Mutating a minibinder against a response regulator transcription factor

The target, a response regulator transcription factor from an Armatimonadota bacterium, had this sequence: MKVLVVDDDPVVTEAIQSVLRMEGYEVAVRNNGAGCIAEARAWRPDLVLLDIMMPGRMSGLDVLRVLRRDSDLPVILISARAEDSYKVLGLEYADDYLVKPFSMPEMLGRIRAVMRRAAPRAPAEPTNLIQAGDLRINTETREVTHGKRQLTLTPLEFALLRVLAARPGRVFPRDELIAQVWGADVYVDPRTLAVHIRALRRKLEDDPARPEHLLTVRGVGFRYVV

The starting binder, 81 residues long, had this one: MKTVEEQLEELMKNSSEEGKKVVRKFIEPYEKNGGIMDEKLAKKFEQLLRLLKDLEEYVKQKEKEAEEEEEEEEEEEEEEQ

The predicted pose of the binder on its target:
Amino acid sequence: MKVLVVDDDPVVTEAIQSVLRMEGYEVAVRNNGAGCIAEARAWRPDLVLLDIMMPGRMSGLDVLRVLRRDSDLPVILISARAEDSYKVLGLEYADDYLVKPFSMPEMLGRIRAVMRRAAPRAPAEPTNLIQAGDLRINTETREVTHGKRQLTLTPLEFALLRVLAARPGRVFPRDELIAQVWGADVYVDPRTLAVHIRALRRKLEDDPARPEHLLTVRGVGFRYVV
Amino acid sequence: MKTVEEQLEELMKNSSEEGKKVVRKFIEPYEKNGGIMDEKLAKKFEQLLRLLKDLEEYVKQKEKEAEEEEEEEEEEEEEEQ
């Protein structure tokens, strides 16, 4: 999942970038409206965090109007003032908003909500469907179901489950799983992997404390069983 | 009373690697302003402190959650023997 962060304050963009990268997002940063539009077209992010109040020719609302002419790209507006966010115009064009100061959990929750509400695209070609027992993963639409339940996963939880469920029963060593999900050249603390496995169990398992599908293999890593 | 430079040094010493990157983003414009804390930079400094506090709490929580997951994995492995 790719997130474009657009804010002229480098303190803010660095903090957001750090948190998003810890959560497994790929991140690009731009500091003005023209840069946002160019990067949205070239890099094709999955979501934009867009500050309303940027100096220069284009406000964040101006940028949003330009983006909406060409795409349904999800956009969360960032505002320093709650009153500006309540004026409704931004809400009718944007998918959600954040008022500064905001917590990192709040930012992440709104990103997940916006991504879940984004309409799945109908497949133009045969989709890649991963099926492991009652678990179904559509890799084109990112829809995930287990039995009758639709699961709402973060991008990282989705990537982890996709890798594990593609080879049911196979034991993935921690280092291999990290390399496949984050990339071979990215250091990830093994504790970060464990946190995301735990969060995934809370969504997938009937009893997260006694998992039946997403299993730990002691001293080695994890596996998915049907 | 601590000077701004002393406060920035403490933040660099005590912050996580993520927090240090954020603090550096304030230091750059502060030094370009000749180390002078005008009203604009003072407001940005207060924003830095609030943002850094929230970021460091987030980092600490993630580290705590990772430690708990490791302990649960060790318990599960012992029970599976």

The site combined a largely nonpolar helical surface of the target (P10, V11, V12, A15, V19 and M22), edged by acidic D9, E14 and E23, with the nearby stretch from P101 to L108. The binder met it with its second and third helices. All structures and binding effects here are computed, so they are plausible estimates and not measurements.

The first design carried K25M/D54L/E77N/E78Q and was predicted to track the starting binder closely. Binder M25 kept the lysine's contacts with target P10, V11 and E14. Leucine at binder position 54 gave up a hydrogen bond to the backbone of target M104 and lay against target P101, F102 and S103, possibly an even trade. The binder moved somewhat, and the start remained the running best.

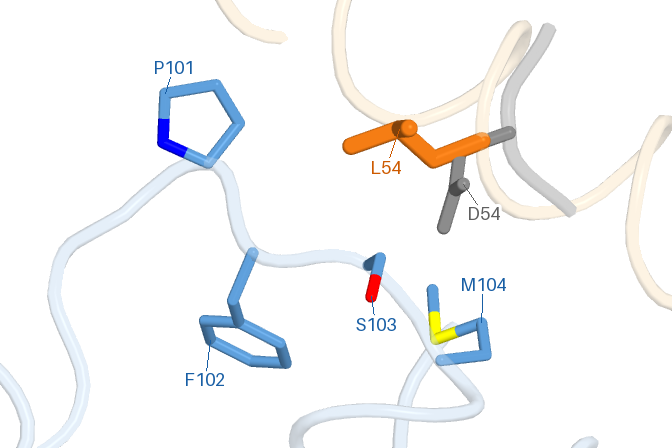
D54L beside target P101, F102, S103 and M104, with the old side chain gray, the new one orange and target residues blue. Each close-up shows one of several predicted models, with close polar atoms joined by dashes; only those that persist from model to model count as bonds in the text.

E18P/P29L/D54S/E69A appeared to improve predicted binding, and all four mutations were carried forward. Binder S54 kept the hydrogen bond to target M104 without a charge, and L29 reached target P10. A second target patch also came into play: binder P18 left target S18 and M22 for Y187, which binder E17 and E63 also met, while A69 settled against target A194 and V195. The broader footprint may explain the gain, though no mutation was isolated.

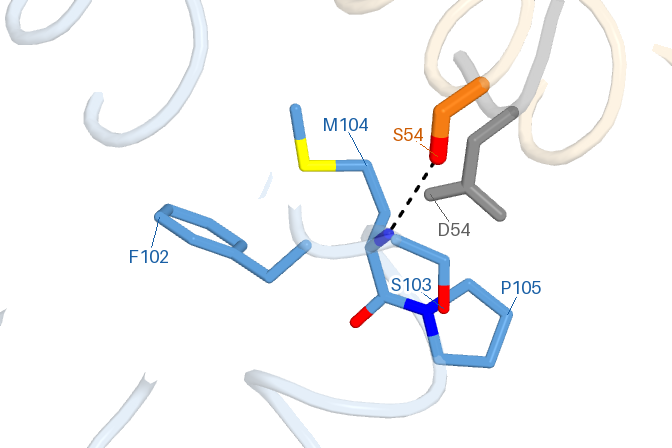
D54S with target F102, S103, M104 and P105.

In the computational screen, K25E/E65H/A69I/E78Q was predicted to weaken binding. Binder E25 placed a negative charge beside target E14, and the bulkier I69 lost target A194 and V195. The binder slid and let go of target Y187. Repulsion and crowding were both plausible causes.

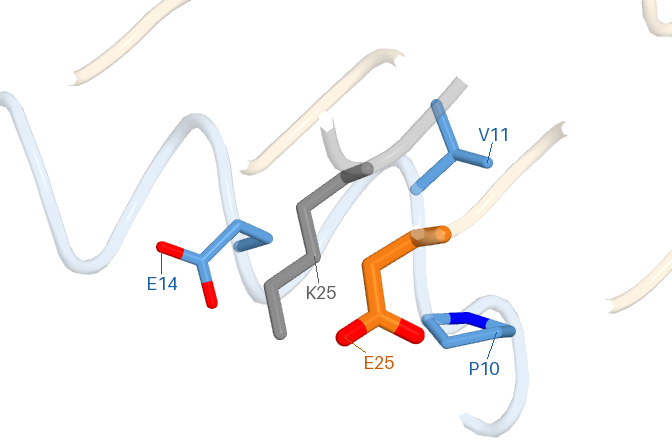
K25E with target P10, V11 and E14.

With V22F/L29A/E67S/A69L, the binder was expected to fall far short of the running best. No reliable bound arrangement emerged, so there were no new contacts to read. Binder V22 and A69 had both rested directly against target helices, where larger side chains may not have fitted.

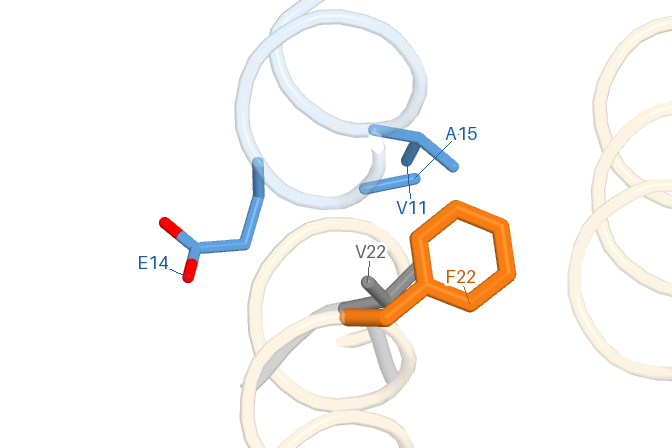
V22F with target V11, E14 and A15.

V22L/L29S/E63K/A69E appeared to impair modelled binding. Binder L22 added a contact with target V11, but S29 only grazed target P10, K63 lost the hydrogen bond to target Y187, and E69 made no lasting contact. The repositioned binder seemed to have surrendered more than the leucine supplied.

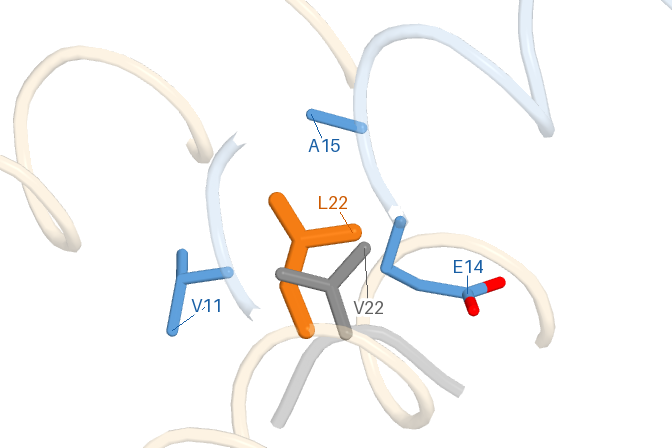
V22L with target V11, E14 and A15.

The screen predicted little change in binding for E73D/E75G/E76D/E80N. Binder position 73 switched its salt bridge from target R174 to R201, while positions 76 and 77 lost theirs to target R198 and R218. Exposed ion pairs compete with water, which may be why these mattered so little. The running best stayed in place.

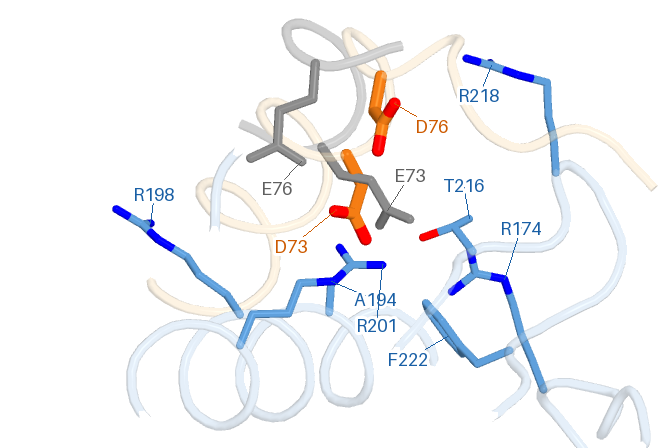
E73D/E76D with target R174, R198, R201, T216 and R218.

A binder containing L29F/L51A/A69R/E72A was predicted to underperform the running best by a wide margin. Binder L51 had covered target V11, V12, A15 and M104, whereas alanine just brushed V11 and A15, probably leaving a hydrophobic gap. Binder R69 and A72 lost their hold on the second patch, and the added contact between F29 and target V11 did not compensate.

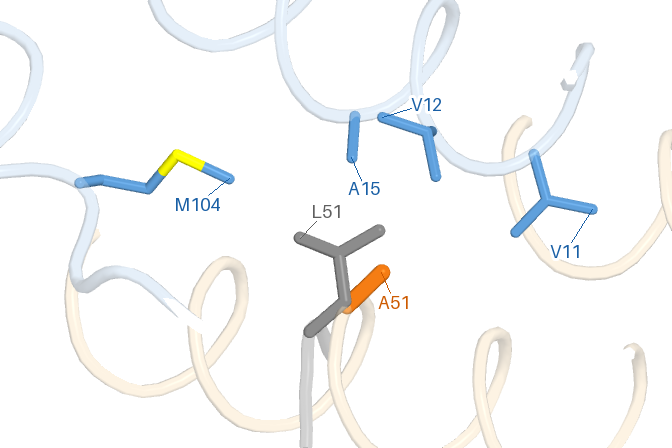
L51A with target V11, V12, A15 and M104.

M1G/E17P/L48F/E73D appeared to strengthen computed binding, and this design became the running best with all four mutations retained. Binder F48 sat firmly against target V11, which leucine had only skimmed, and P17 offered a nonpolar ring to target Y187. These contacts may have outweighed the salt bridges lost between binder position 73 and target R174 and between binder K44 and target D9. Binder G1 stayed clear of the target.

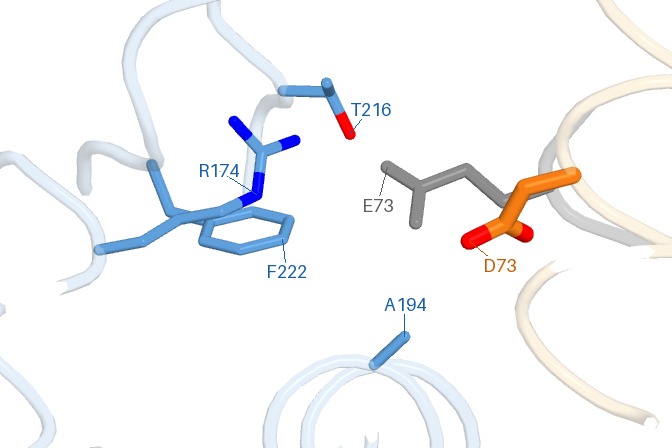
E73D with target R174, A194, T216 and F222.

In the screen, P17N/K25R/K44Q/A66S was predicted to weaken binding. Binder R25 gained a salt bridge to target E14, but N17 left target Y187 and S66 left target R191 and T192. As the binder shifted, its P18, E63 and A69 lost contacts too. The new ion pair apparently could not make up for a loosened second patch.

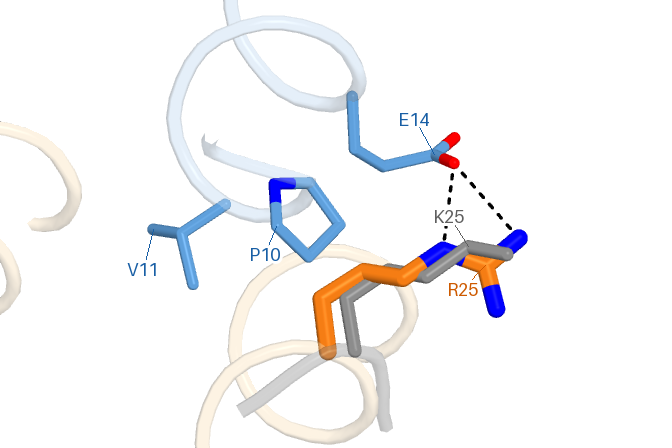
K25R with target P10, V11 and E14.

With P17W/R50I/S54W/A66E included, predicted binding fell far below that of the running best. Binder I50 still touched target P101, but W54 exchanged the hydrogen bond to target M104 for contact with S103. Neither W17 nor E66 held the second patch, although glutamate might in principle have paired with target R191.

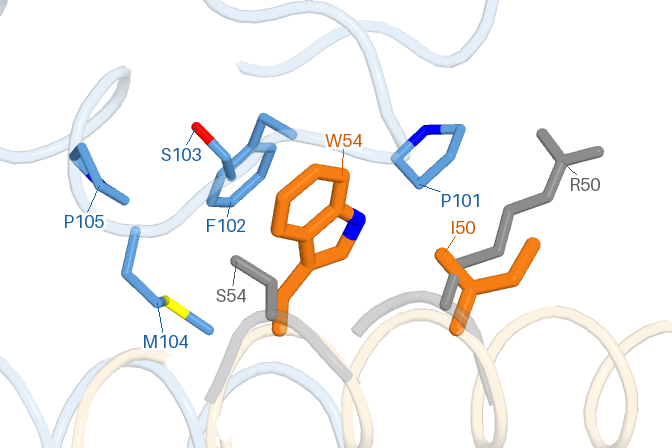
S54W/R50I with target P101, F102, S103, M104 and P105.

K21Y/K25L/E63P/E67A appeared to impair modelled binding severely. Replacing both binder lysines removed positive charge beside target E14, and L25 no longer reached target P10. Binder P63 lost the hydrogen bond to target Y187, and A67 lost target R191. Proline also lacks the backbone NH needed in the middle of a helix, so it may have distorted the third helix.

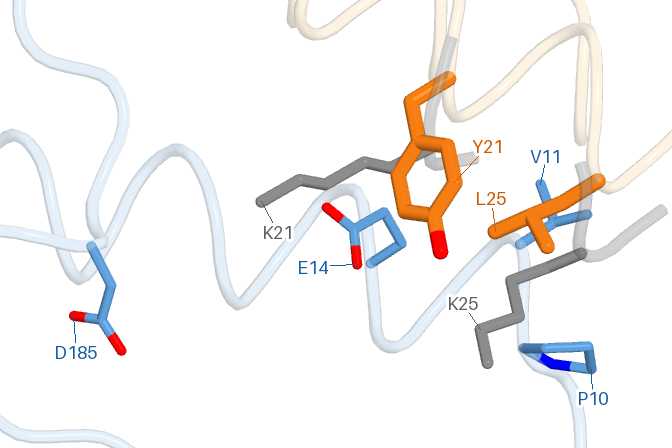
K25L/K21Y with target P10, V11, E14 and D185.

L41M/Q47E/Q61E/E76D was predicted to leave binding about the same, and it was not kept. None of these binder positions had been in regular contact with the target. Binder E47 brought a like charge near target D9, with no evident net cost.

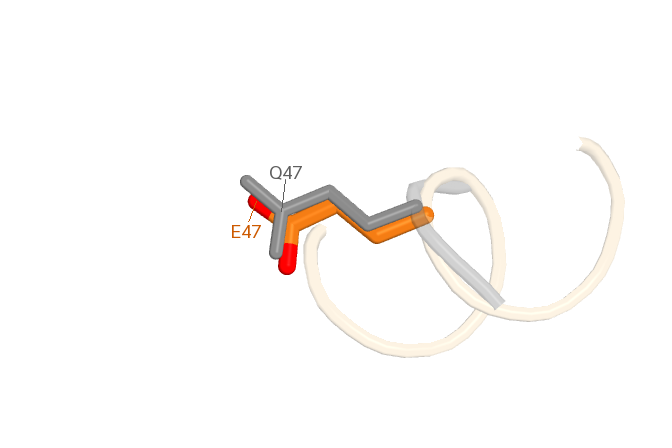
Q47E, with no target residue near enough to be drawn.

A binder bearing L55A/Y58F/A66S/E77V was expected to trail the running best by a long way. Binder F58 kept the tyrosine's contacts with target V19, M22, E23, M104 and L108, but had no hydroxyl to hydrogen bond with E23. Binder S66 again lost target R191 and T192, and V77 could not pair with target R218. A55 made the same faint contacts as leucine, so any cost there may have arisen within the binder.

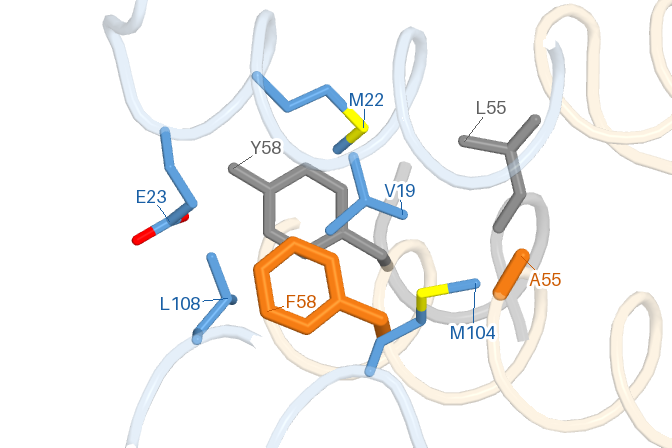
Y58F/L55A with target V19, M22, E23, M104 and L108.

K44Q/L51F/A66K/E77A appeared to reduce predicted binding sharply. Binder F51 spread toward target K100, P101 and F102 but lost V11. Binder K66 left target R191 and T192, A77 lost its salt bridge, and the hold on target Y187 disappeared. A wider reach at position 51 did not necessarily mean a better fit.

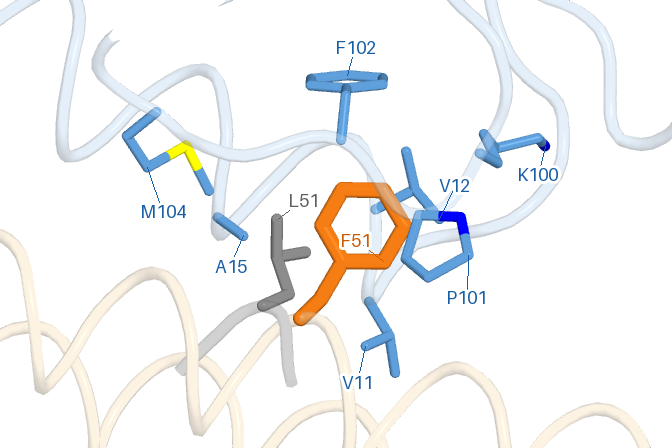
L51F with target V11, V12, A15, K100, P101, F102 and M104.

The screen predicted weaker binding for G1M/L29A/S54D/A69E, which restored three starting residues. Binder D54 touched target S103 without bonding to M104, A29 fell short of target P10, and E69 came away from the target. The binder moved off target Y187 as well, again suggesting that this contact depended on the fit elsewhere.

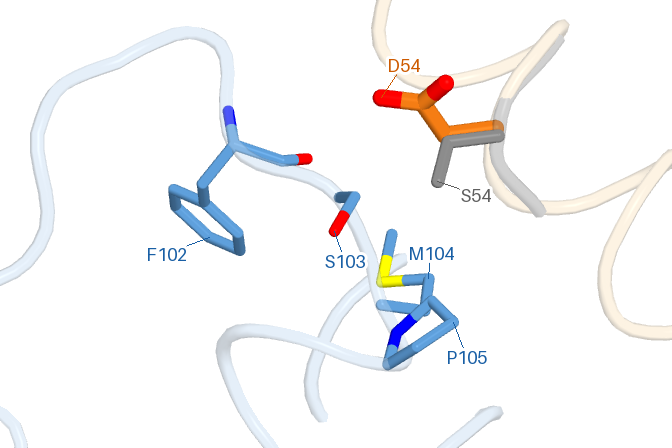
S54D with target F102, S103, M104 and P105.

With L29V/K62R/E65A/E67M, the binder was predicted to underperform the running best. Binder R62 kept the salt bridge to target E23 and added contact with M22, while M67 still lay against target R191. The shorter V29 only brushed target P10 and V11. These modest contact changes did not clearly explain the decline.

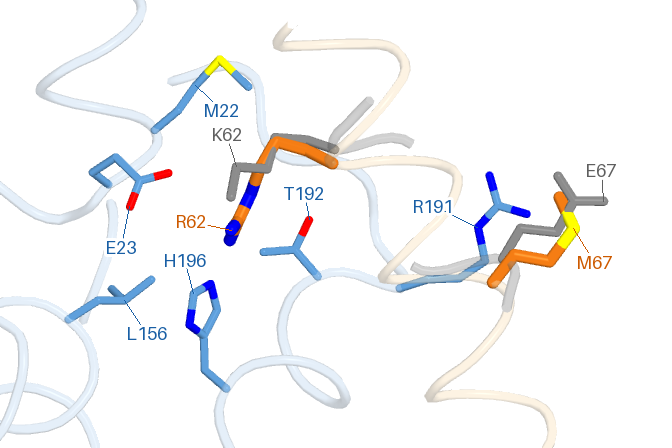
K62R/E67M with target M22, E23, R191 and T192.

V22W/F26W/L29I/D73I appeared to impair computed binding greatly. Binder W22 reached target M104 and hydrogen bonded to target S18, and I73 met target A194 and I197. However, binder K25 lost target P10 and V11, L51 lost V11, and I29 made only glancing contact. The tryptophans may have wedged the established contacts apart.

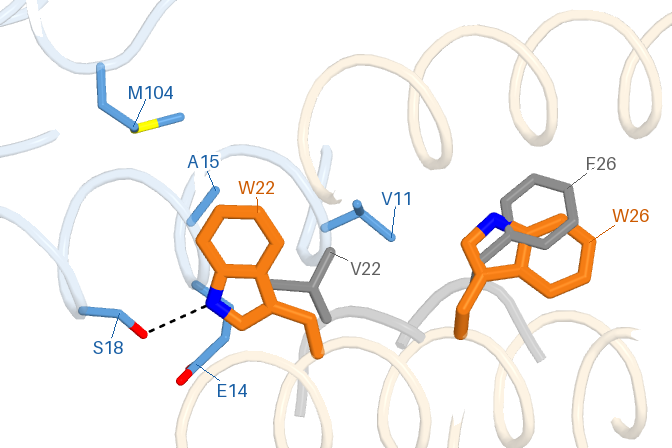
V22W/F26W with target V11, E14, A15, S18 and M104.

In the screen, P18Y/R50Y/V59L/E65L was predicted to weaken binding. Binder Y50 extended along target P101, F102 and S103, and L59 stayed on target M22. But binder Y18 touched M22 in place of Y187, P17 and E63 also lost target Y187, and A69 lost target V195. Gains on the first patch seemed not to cover losses on the second.

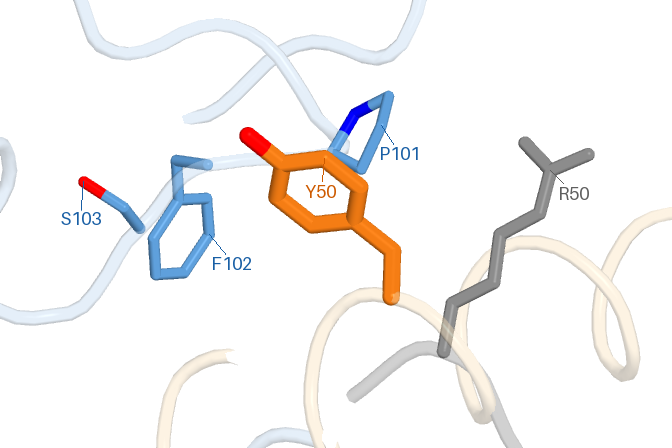
R50Y with target P101, F102 and S103.

The best design overall therefore combined E18P/P29L/D54S/E69A with M1G/E17P/L48F/E73D. It was predicted to bind far better than the start, with a confidently modelled interface.

Its sequence was: GKTVEEQLEELMKNSSPPGKKVVRKFIELYEKNGGIMDEKLAKKFEQFLRLLKSLEEYVKQKEKEAEEAEEEDEEEEEEEQ

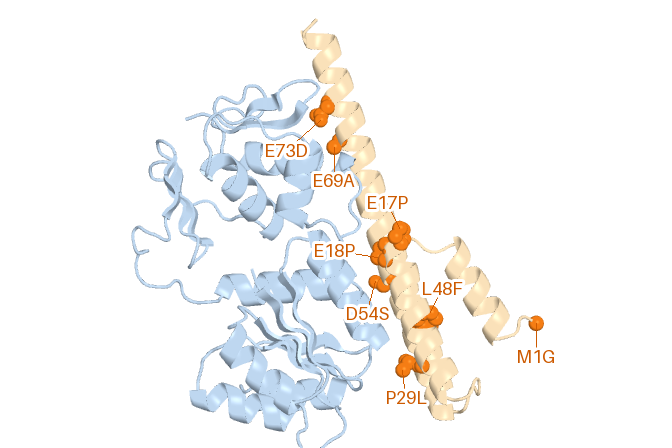
The whole final complex, with the target pale blue, the binder pale orange and the side chains that differ from the start as orange spheres.

Because mutations came in groups, the preferences at single positions remain inferences. The predictions favored a binder that held both target patches. On the first, they favored close-fitting nonpolar side chains at binder V22, F26, L29, F48 and L51, covering target P10, V11, V12 and A15. Binder Y58 supplied a ring for target V19, M22, M104 and L108 and a hydroxyl for E23. Small, polar S54 suited the backbone of target M104, and binder lysines at 21, 25 and 62 suited acidic target E14 and E23, although methionine at 25 appeared tolerable.

On the second patch, the predictions favored binder P17, P18 and hydrogen-bonding E63 at target Y187, with alanines at binder 66 and 69 against target R191, T192, A194 and V195. Binder glutamates faced the surrounding target arginines, though the salt bridges near the end of the binder's tail seemed dispensable. The changes to avoid were enlarging binder V22, shrinking or enlarging L51, replacing L29, putting larger or polar side chains at 66 or 69, and adding contacts on one patch at the expense of the other.